The target is a transcriptional repressor from Verrucomicrobiota, possibly a single domain of it.

Target sequence: MSTNFMPAKKHSCCDGHTHHDRGALSDWNDRLQSSGYKLTKPRLAVLKYLHQQVNPTTNRQIYSEISGECDMASIYRTIHLLLKINMVQQFDFGDGVARYELMSTEGDNHHHHMICTECSTVVEVNHCFPKSLTETLAKHTGFKKITHNLEFFGMCPCCQ

Starting binder sequence: QDERRLRRYEEFAEIARDMLIEDLIEFLDFFADQGGISDELKERYKATKREYIELEKNGEDTSSLEEALRELFVVVMGILAKDDDDDDFDDEQ

The predicted pose of the binder on its target:
Amino acid sequence: MSTNFMPAKKHSCCDGHTHHDRGALSDWNDRLQSSGYKLTKPRLAVLKYLHQQVNPTTNRQIYSEISGECDMASIYRTIHLLLKINMVQQFDFGDGVARYELMSTEGDNHHHHMICTECSTVVEVNHCFPKSLTETLAKHTGFKKITHNLEFFGMCPCCQ
Amino acid sequence: QDERRLRRYEEFAEIARDMLIEDLIEFLDFFADQGGISDELKERYKATKREYIELEKNGEDTSSLEEALRELFVVVMGILAKDDDDDDFDDEQ
């Protein structure tokens, strides 16, 4: 049986897609606290929300789900803090709106996304950037701890 | 009290400086549409945004308008941030 490569629309196309393991929420709370920051109500709410998400989310999406627990200003302040301490990664999906996802401290998996330019459906790209390329760049440049940002854009099968 | 308020505004300025202009516009659009800020502030924003877009379209220098948008972000953040939501500020001491 061939695997299903079609990107999901809002309904059943992406069901059964395995997302990367984020571990226990308490580990993320501990990481924030060990970085010197208190576990305030807004910070706990944002971490819990992001921990539950399959795909990167916008600040507006975060607010729509947890507005009863914190206001929009607190969301922006928290996301800015989490970005600063590398607990969150920012993504550009080409629509002018930043999206955020929790960022593991373990070897960066360099999660990539394929975004449909017509319907904005997001498919996680399971291929890691080749280690041989990173090792080659390190040898040629002498740089260590090389990272990259890479998102792909195209037209999903449903929009063709 | 005054030291806390000054620190808070300095934090908002830092956030504004670190944000992409597109993110600033998204934030300000949201609150201009929601009506959570004064009509005067909403109109200042809309006028500044229109001018920014016009200059950007023409390839002209947008730096002063970008700074104005960042200042508007700080003002709006100050309106939205309430003193009784001080959980976020206690650990920054």
């Amino acid at each position: 049986m061939s695997t299903n490569f079609m990107p999901a629309k809002k309904h059943s196309c992406c069901d059964g897609h395995t997302h990367h393991d984020r571990g226990a929420l308490s580990d993320w709370n501990d990481r924030l606290q060990s970085s010197g920051y208190k576990l305030t109500k807004p910070r706990l709410a944002v971490l819990k929300y992001l921990h539950q998400q399959v795909n990167p989310t916008t600040n507006r999406q975060i607010y729509s789900e947890i507005s009863g627990e914190c206001d929009m200003a607190s969301i922006y302040r928290t996301i800015h803090l989490l970005l600063k301490i590398n607990m969150v990664q920012q993504f550009d999906f080409g629509d002018g709106v930043a999206r955020y996802e929790l960022m593991s401290t373990e070897g960066d998996n360099h999660h990539h996304h394929m975004i449909c330019t017509e319907c904005s459906t997001v498919v996680e790209v399971n291929h890691c950037f080749p280690k041989s390329l990173t090792e080659t760049l390190a040898k040629h440049t002498g740089f260590k701890k090389i990272t990259h940002n890479l998102e792909f854009f195209g037209m999903c099968p449903c929009c063709q | 009290q005054d030291e806390r308020r000054l620190r808070r505004y300095e934090e908002f300025a830092e956030i504004a400086r670190d944000m992409l202009i597109e993110d600033l516009i998204e934030f300000l659009d949201f609150f201009a549409d929601q009506g959570g800020i004064s009509d005067e502030l909403k109109e200042r924003y809309k006028a500044t945004k229109r001018e920014y877009i016009e200059l950007e379209k023409n390839g002209e220098d947008t730096s002063s308008l970008e700074e104005a948008l960042r200042e508007l972000f700080v003002v709006v953040m100050g309106i939205l941030a309430k003193d009784d939501d001080d959980d976020d500020f206690d650990d920054e001491q």

Every structure and every binding effect described here comes from computation, with nothing measured.

We begin with the starting binder as the template, meaning the best design so far, which each new design modifies and is compared with. The first mutation is Phe73Tyr, and predicted binding is far weaker. Phe73, in the binder's fourth helix, packs against the target's Tyr76, whereas the mutant cannot be placed on the target with confidence. Tyrosine adds only a hydroxyl, so a reasonable inference is that this site lacks either the room or a hydrogen-bonding partner for it.

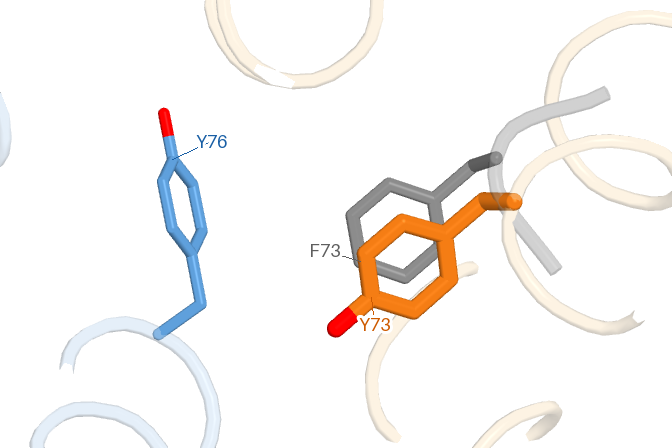
Phe73Tyr beside the target's Tyr76, with the old side chain in gray, the new one in orange and target residues in blue. In every panel, a dashed line is a polar contact in that particular model; the text follows the consensus of the predictions, so the two can differ.

Next come Glu22Asp and Asp88Phe together, and the design is superior by the score. In the binder's second helix, the shorter Asp22 touches the target's Gly96 just as the glutamate did. In the binder's acidic tail, position 88 exchanges a salt bridge to the target's Arg77 for packing against it, which may suit an arginine's flat guanidinium group. Binder Asp91 meanwhile loses its bonds to the target's Lys38 backbone and Arg43. We cannot assign the gain to either mutation, and both enter the template.

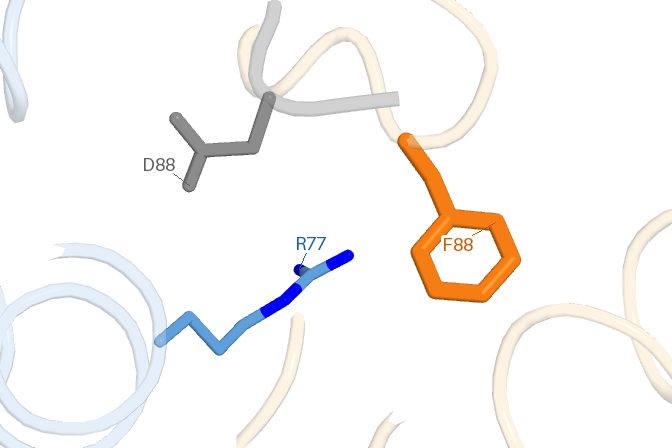
Asp88Phe and the target's Arg77, with the old binder laid onto the new pose.

Combining Ile15Thr with Glu26Asp gives a design far inferior by the score. In the template, Ile15 of the first helix lies against the target's Arg77 and His80, while Glu26 of the second helix forms a salt bridge with Arg60 and touches Val97. No reliable binding arrangement emerges for the mutant. Threonine offers less nonpolar surface and aspartate has less reach, so either could be responsible.

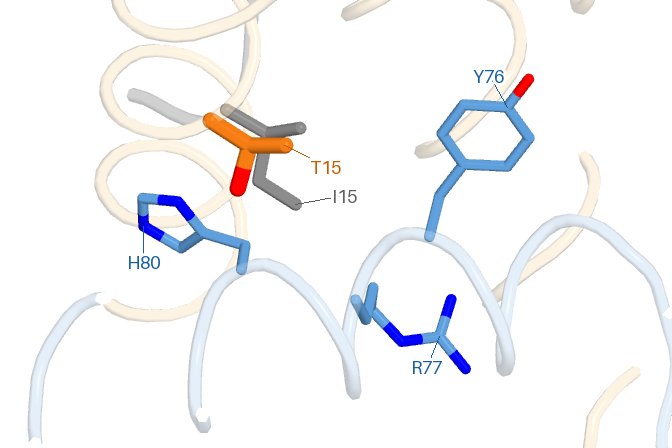
Ile15Thr with the target's Tyr76, Arg77 and His80.

With Met77Val, predicted binding falls a long way. The binder's Met77, in the fourth helix, spans the target's Ala73 and Arg77, but valine reaches only Ala73. Binder Phe12, Ile15 and Leu20 pick up contacts, while Glu26 loses a backbone hydrogen bond with the target's Arg60 and Phe30 leaves Met72. Methionine's long, flexible side chain seems to fill a space that a short, branched one cannot, and the rearrangement does not compensate.

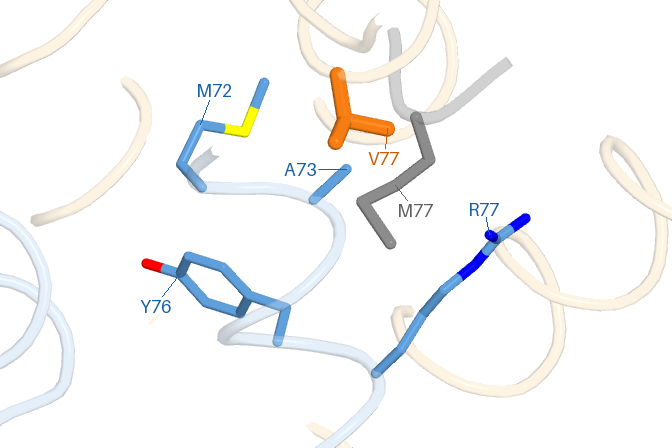
Met77Val among the target's Met72, Ala73, Tyr76 and Arg77.

The pair Glu11Arg and Met77Tyr is far inferior by the score. Glu11, in the binder's first helix, normally packs against the target's Arg77 and forms a salt bridge with it. The mutant's position on the target is too uncertain for us to read its contacts. Arginine would replace attraction with repulsion, and a rigid tyrosine might not fit where methionine does, but this design cannot separate the two effects.

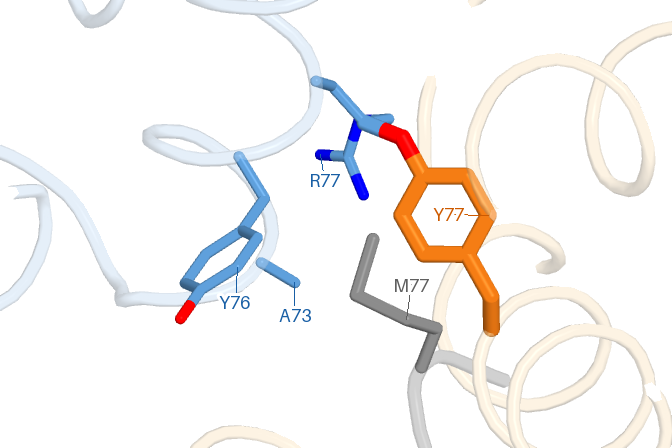
Met77Tyr with the target's Ala73, Tyr76 and Arg77.

Ile15Phe, on its own, makes predicted binding much weaker. The isoleucine rests on the target's Arg77 and His80, and with phenylalanine there is no dependable model of the complex. Both side chains are hydrophobic, which suggests that size and shape matter here as well as polarity.

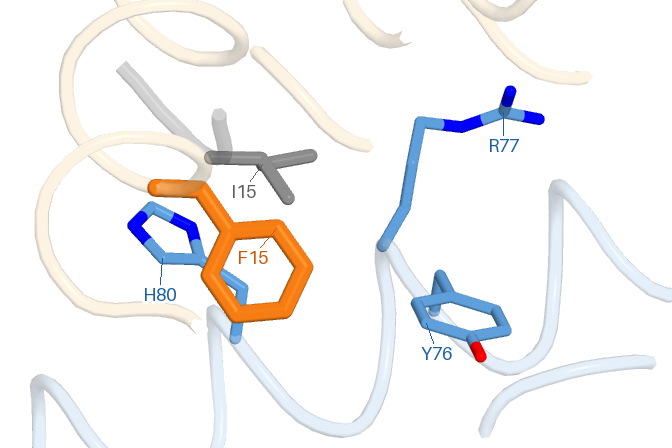
Ile15Phe next to the target's Tyr76, Arg77 and His80.

After Glu14Tyr, the score is essentially unchanged, so the template stays. Glu14, in the first helix, touches the target's His80 and pairs with Lys84, while tyrosine finds no lasting partner. Binder Glu11 and Ile15 also stop packing on the target's Arg77, and Asp18 loses its hydrogen bond to His80. Binder Lys82 gains a salt bridge with the target's Asp71, which might offset some of this, but the contacts do not readily explain so little change.

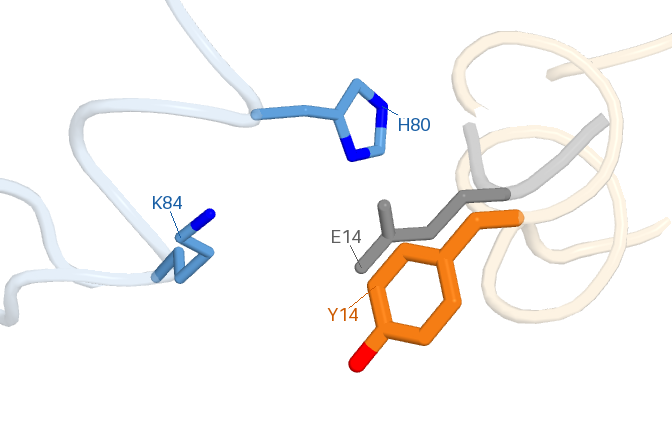
Glu14Tyr with the target's His80 and Lys84.

Met77Ala with Glu92Gln yields much weaker predicted binding. Alanine only grazes the target's Ala73 and no longer reaches Arg77, although binder Phe12 gains contact with Ala73. In the tail, Glu92 merely brushes the target's Gly36, and glutamine makes no persistent contact. The mutations are not tested separately, but the valine result makes the shortening of Met77 the likelier cause.

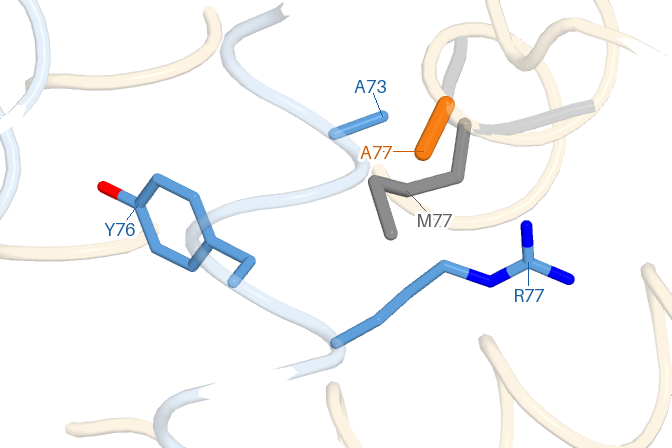
Met77Ala beside the target's Ala73, Tyr76 and Arg77.

The conservative mutation Glu11Asp is inferior by the score. Aspartate keeps the salt bridge to the target's Arg77 but loses the packing against it. Binder Asp91 recovers its bonds to the target's Lys38 backbone and Arg43, without making up the difference. Glutamate's extra methylene probably helps it fit against the arginine, so matching the charge appears to be only part of the job.

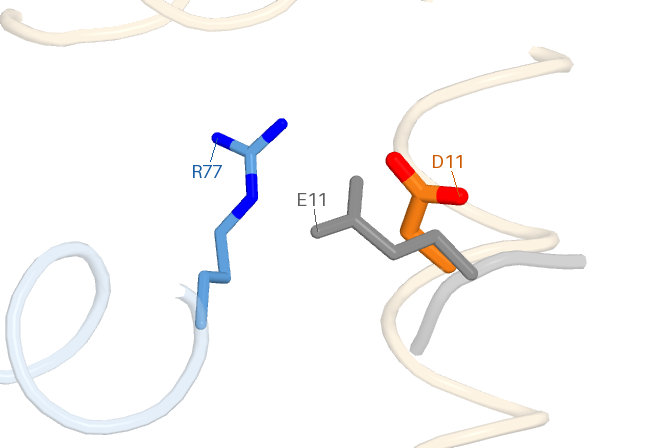
Glu11Asp and the target's Arg77.

When Phe12Trp accompanies Asp87Gln, predicted binding is far weaker. In the template, Phe12 of the first helix packs on the target's Arg77, and Asp87 of the tail both touches and forms a salt bridge with Lys38. The mutant has no trustworthy placement. The larger indole ring could crowd its neighbours, and glutamine removes a charge, but either explanation remains a guess.

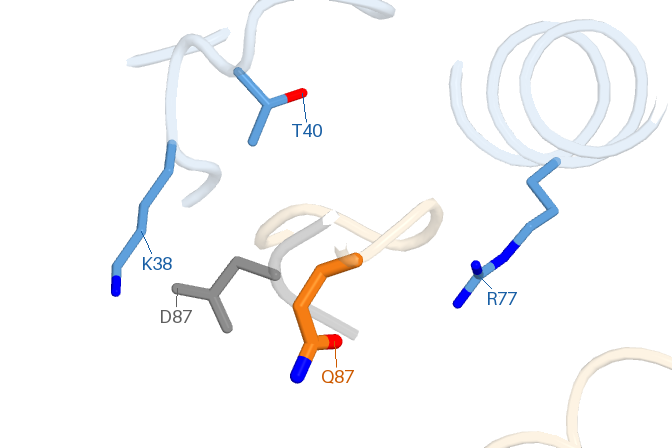
Asp87Gln with the target's Lys38, Thr40 and Arg77, the variant laid onto the earlier design's pose.

Two tail mutations, Asp87Pro and Glu92Pro, leave predicted binding about level, and neither is kept. Pro87 gives up the salt bridge to the target's Lys38 and lies against Thr40, while Pro92 packs on Gly36 and Tyr37. Binder Leu20 and Asp23 gain contacts along the target's Gly96 to Ala98 loop, and Glu11 loses its packing on Arg77. The Asp87 salt bridge thus looks replaceable, which shifts suspicion for the previous result toward Phe12Trp without settling the matter.

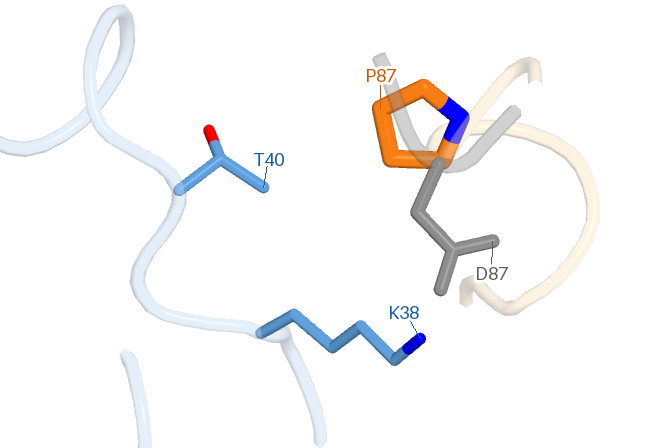
Asp87Pro near the target's Lys38 and Thr40.

Asp23Ile together with Phe30Val is far inferior by the score. Both positions lie in the second helix, where Asp23 hydrogen-bonds to the backbone of the target's Ala98 and Phe30 packs against Arg60, Tyr63 and Met72. The mutant cannot be docked convincingly. An isoleucine side chain cannot make that hydrogen bond, and valine is probably too short to cover the same patch, so both mutations are suspect.

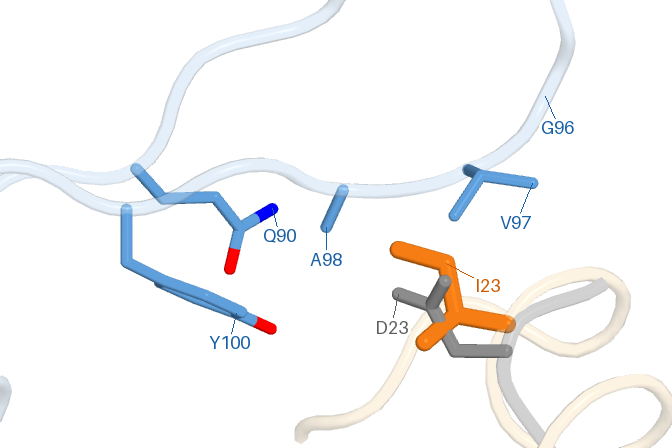
Asp23Ile with the target's Gln90, Gly96, Val97, Ala98 and Tyr100, the variant laid onto the earlier design's pose.

For Ile15Asp plus Met19Lys, predicted binding is again much weaker. Ile15 normally covers the target's Arg77 and His80, and Met19, in the loop after the first helix, rests on Tyr76. With both changed, the model leaves the binding arrangement unresolved. Putting charges in place of two nonpolar side chains plausibly costs packing and makes this surface harder to strip of water, though we cannot apportion the loss.

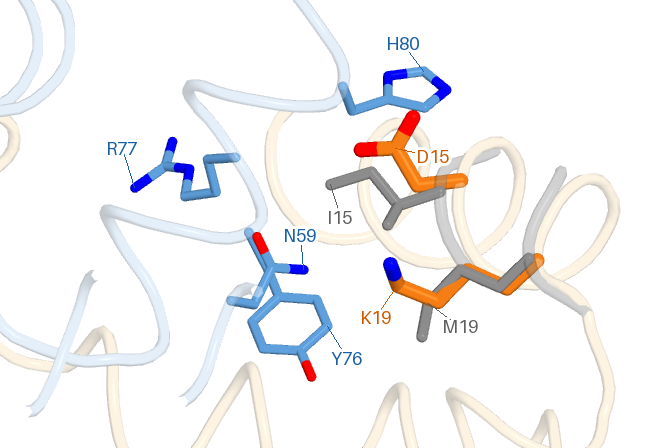
Ile15Asp and Met19Lys with the target's Asn59, Tyr76, Arg77 and His80, the variant laid onto the earlier design's pose.

Asp86Tyr and Asp90Glu together are on a par with the template by the score and are not adopted. Position 86 trades its salt bridge with the target's Arg77 for packing on Lys38, Thr40 and Arg43. Position 90 loses its bonds to the Lys38 backbone and Arg43. However, binder Asp87 now pairs with the target's Arg77, and Asp91 takes over the bonds Asp90 had made, while Glu11 loses its packing on Arg77. The tail's aspartates appear able to stand in for one another.

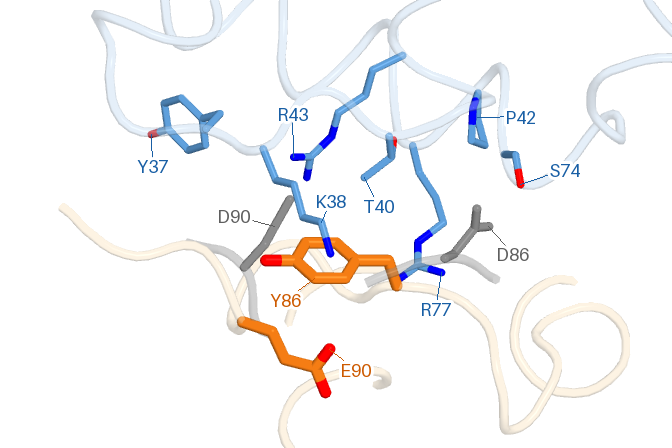
Asp86Tyr and Asp90Glu with the target's Tyr37, Lys38, Thr40, Pro42, Arg43, Ser74 and Arg77.

Phe88Asn makes no clear difference to predicted binding, and the template keeps its phenylalanine. The ring packs on the target's Arg77, whereas asparagine hydrogen-bonds to Arg43. One contact may simply compensate for the other. Either way, an aromatic residue does not seem necessary here, so we should not credit the earlier gain to ring packing alone.

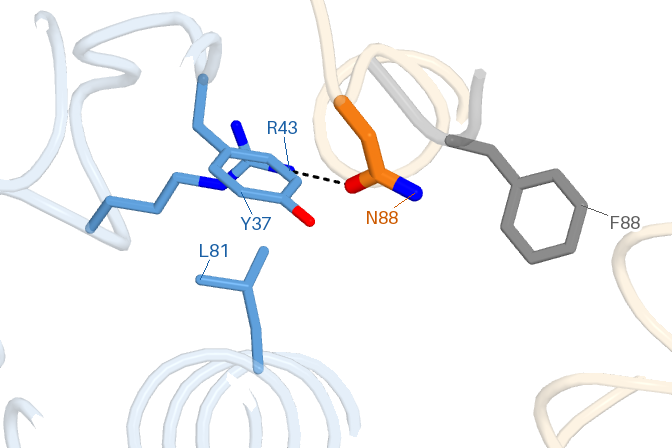
Phe88Asn with the target's Tyr37, Arg43 and Leu81, the old binder laid onto the new pose.

Predicted binding is weaker with Met19Glu. Glutamate still packs on the target's Tyr76, as methionine does. Binder Asp23 gains a backbone hydrogen bond with Tyr76 and Lys82 a salt bridge with the target's Asp71, while Asp18 stops packing on His80. A likely reading is that a carboxylate suits an aromatic neighbour less well than methionine's nonpolar side chain, even when the contact survives.

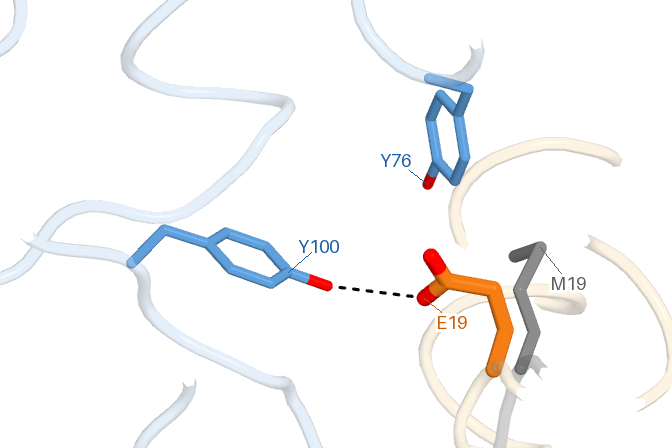
Met19Glu beside the target's Tyr76 and Tyr100.

Phe30Met is superior by the score and becomes the template. Methionine packs against the same target residues as phenylalanine: Arg60, Tyr63 and Met72. Binder Lys82 gains the salt bridge to the target's Asp71, while Glu26 loses its backbone hydrogen bond with Arg60, Phe31 leaves Met72 and Phe73 leaves Tyr76. These exchanges do not clearly account for the gain, but a flexible side chain may adapt to this patch better than a rigid ring.

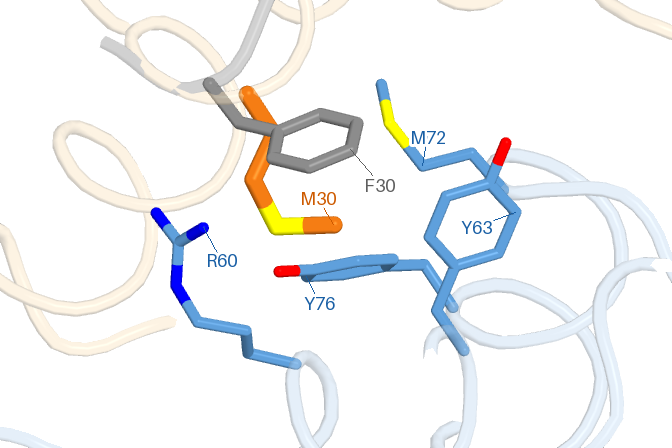
Phe30Met among the target's Arg60, Tyr63, Met72 and Tyr76.

With Asp33Glu, predicted binding holds about steady, and the mutation is not retained. Asp33, in the second helix, has no stable contact with the target, while the longer glutamate reaches its Arg60 to form a salt bridge. Binder Glu26 already pairs with that arginine, which may be why another acid adds so little.

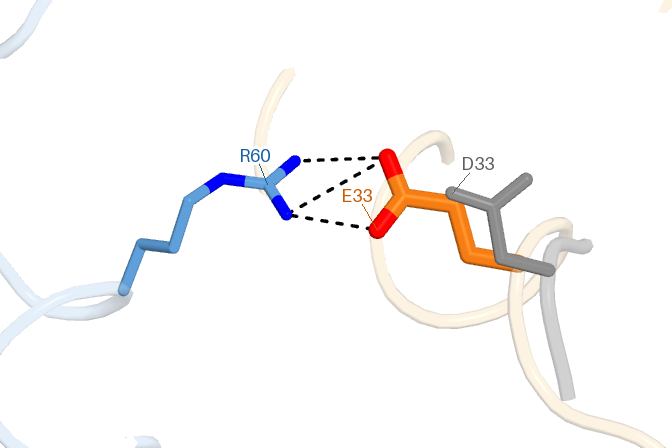
Asp33Glu and the target's Arg60.

The best design overall carries Glu22Asp, Phe30Met and Asp88Phe. Its interface is modelled with confidence, and its predicted binding is stronger than that of the starting binder.

Final binder sequence: QDERRLRRYEEFAEIARDMLIDDLIEFLDMFADQGGISDELKERYKATKREYIELEKNGEDTSSLEEALRELFVVVMGILAKDDDDDFFDDEQ

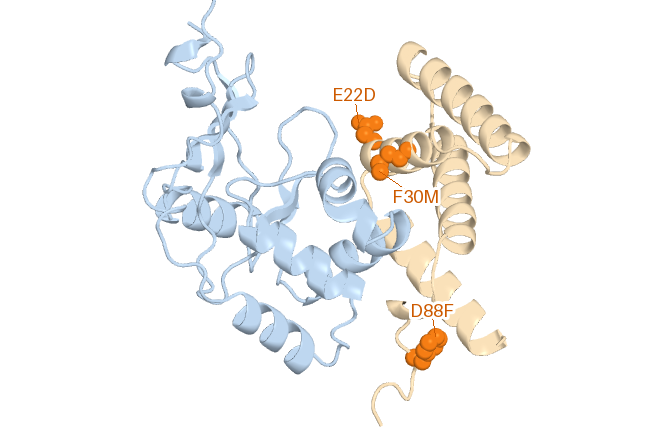
The whole final complex, with the target in pale blue, the binder in pale orange and the side chains that differ from the start as orange spheres.

For this target, the predictions favor well-fitted nonpolar side chains along the helix that runs from Met72 to His80. On the binder, that means isoleucine at 15, methionine at 19 and methionine at 77, with Phe12 and Phe27 also packing there in the model. They favor glutamate over aspartate at binder position 11, where it both touches and pairs with the target's Arg77, and methionine over phenylalanine at 30, facing Arg60, Tyr63 and Met72. Binder Asp23 and Glu26 supply polar contacts to the target's Ala98 backbone and Arg60, although neither is tested alone.

The predictions argue against a short side chain at binder position 77, a bulky ring at 15, a negative charge at 19 and a hydroxyl on Phe73. Positions 14 and 33 and much of the acidic tail are more tolerant, and extra contacts there need not strengthen predicted binding. What the predictions favor most is the right length and shape in the side chains gathered around the target's Tyr76 and Arg77.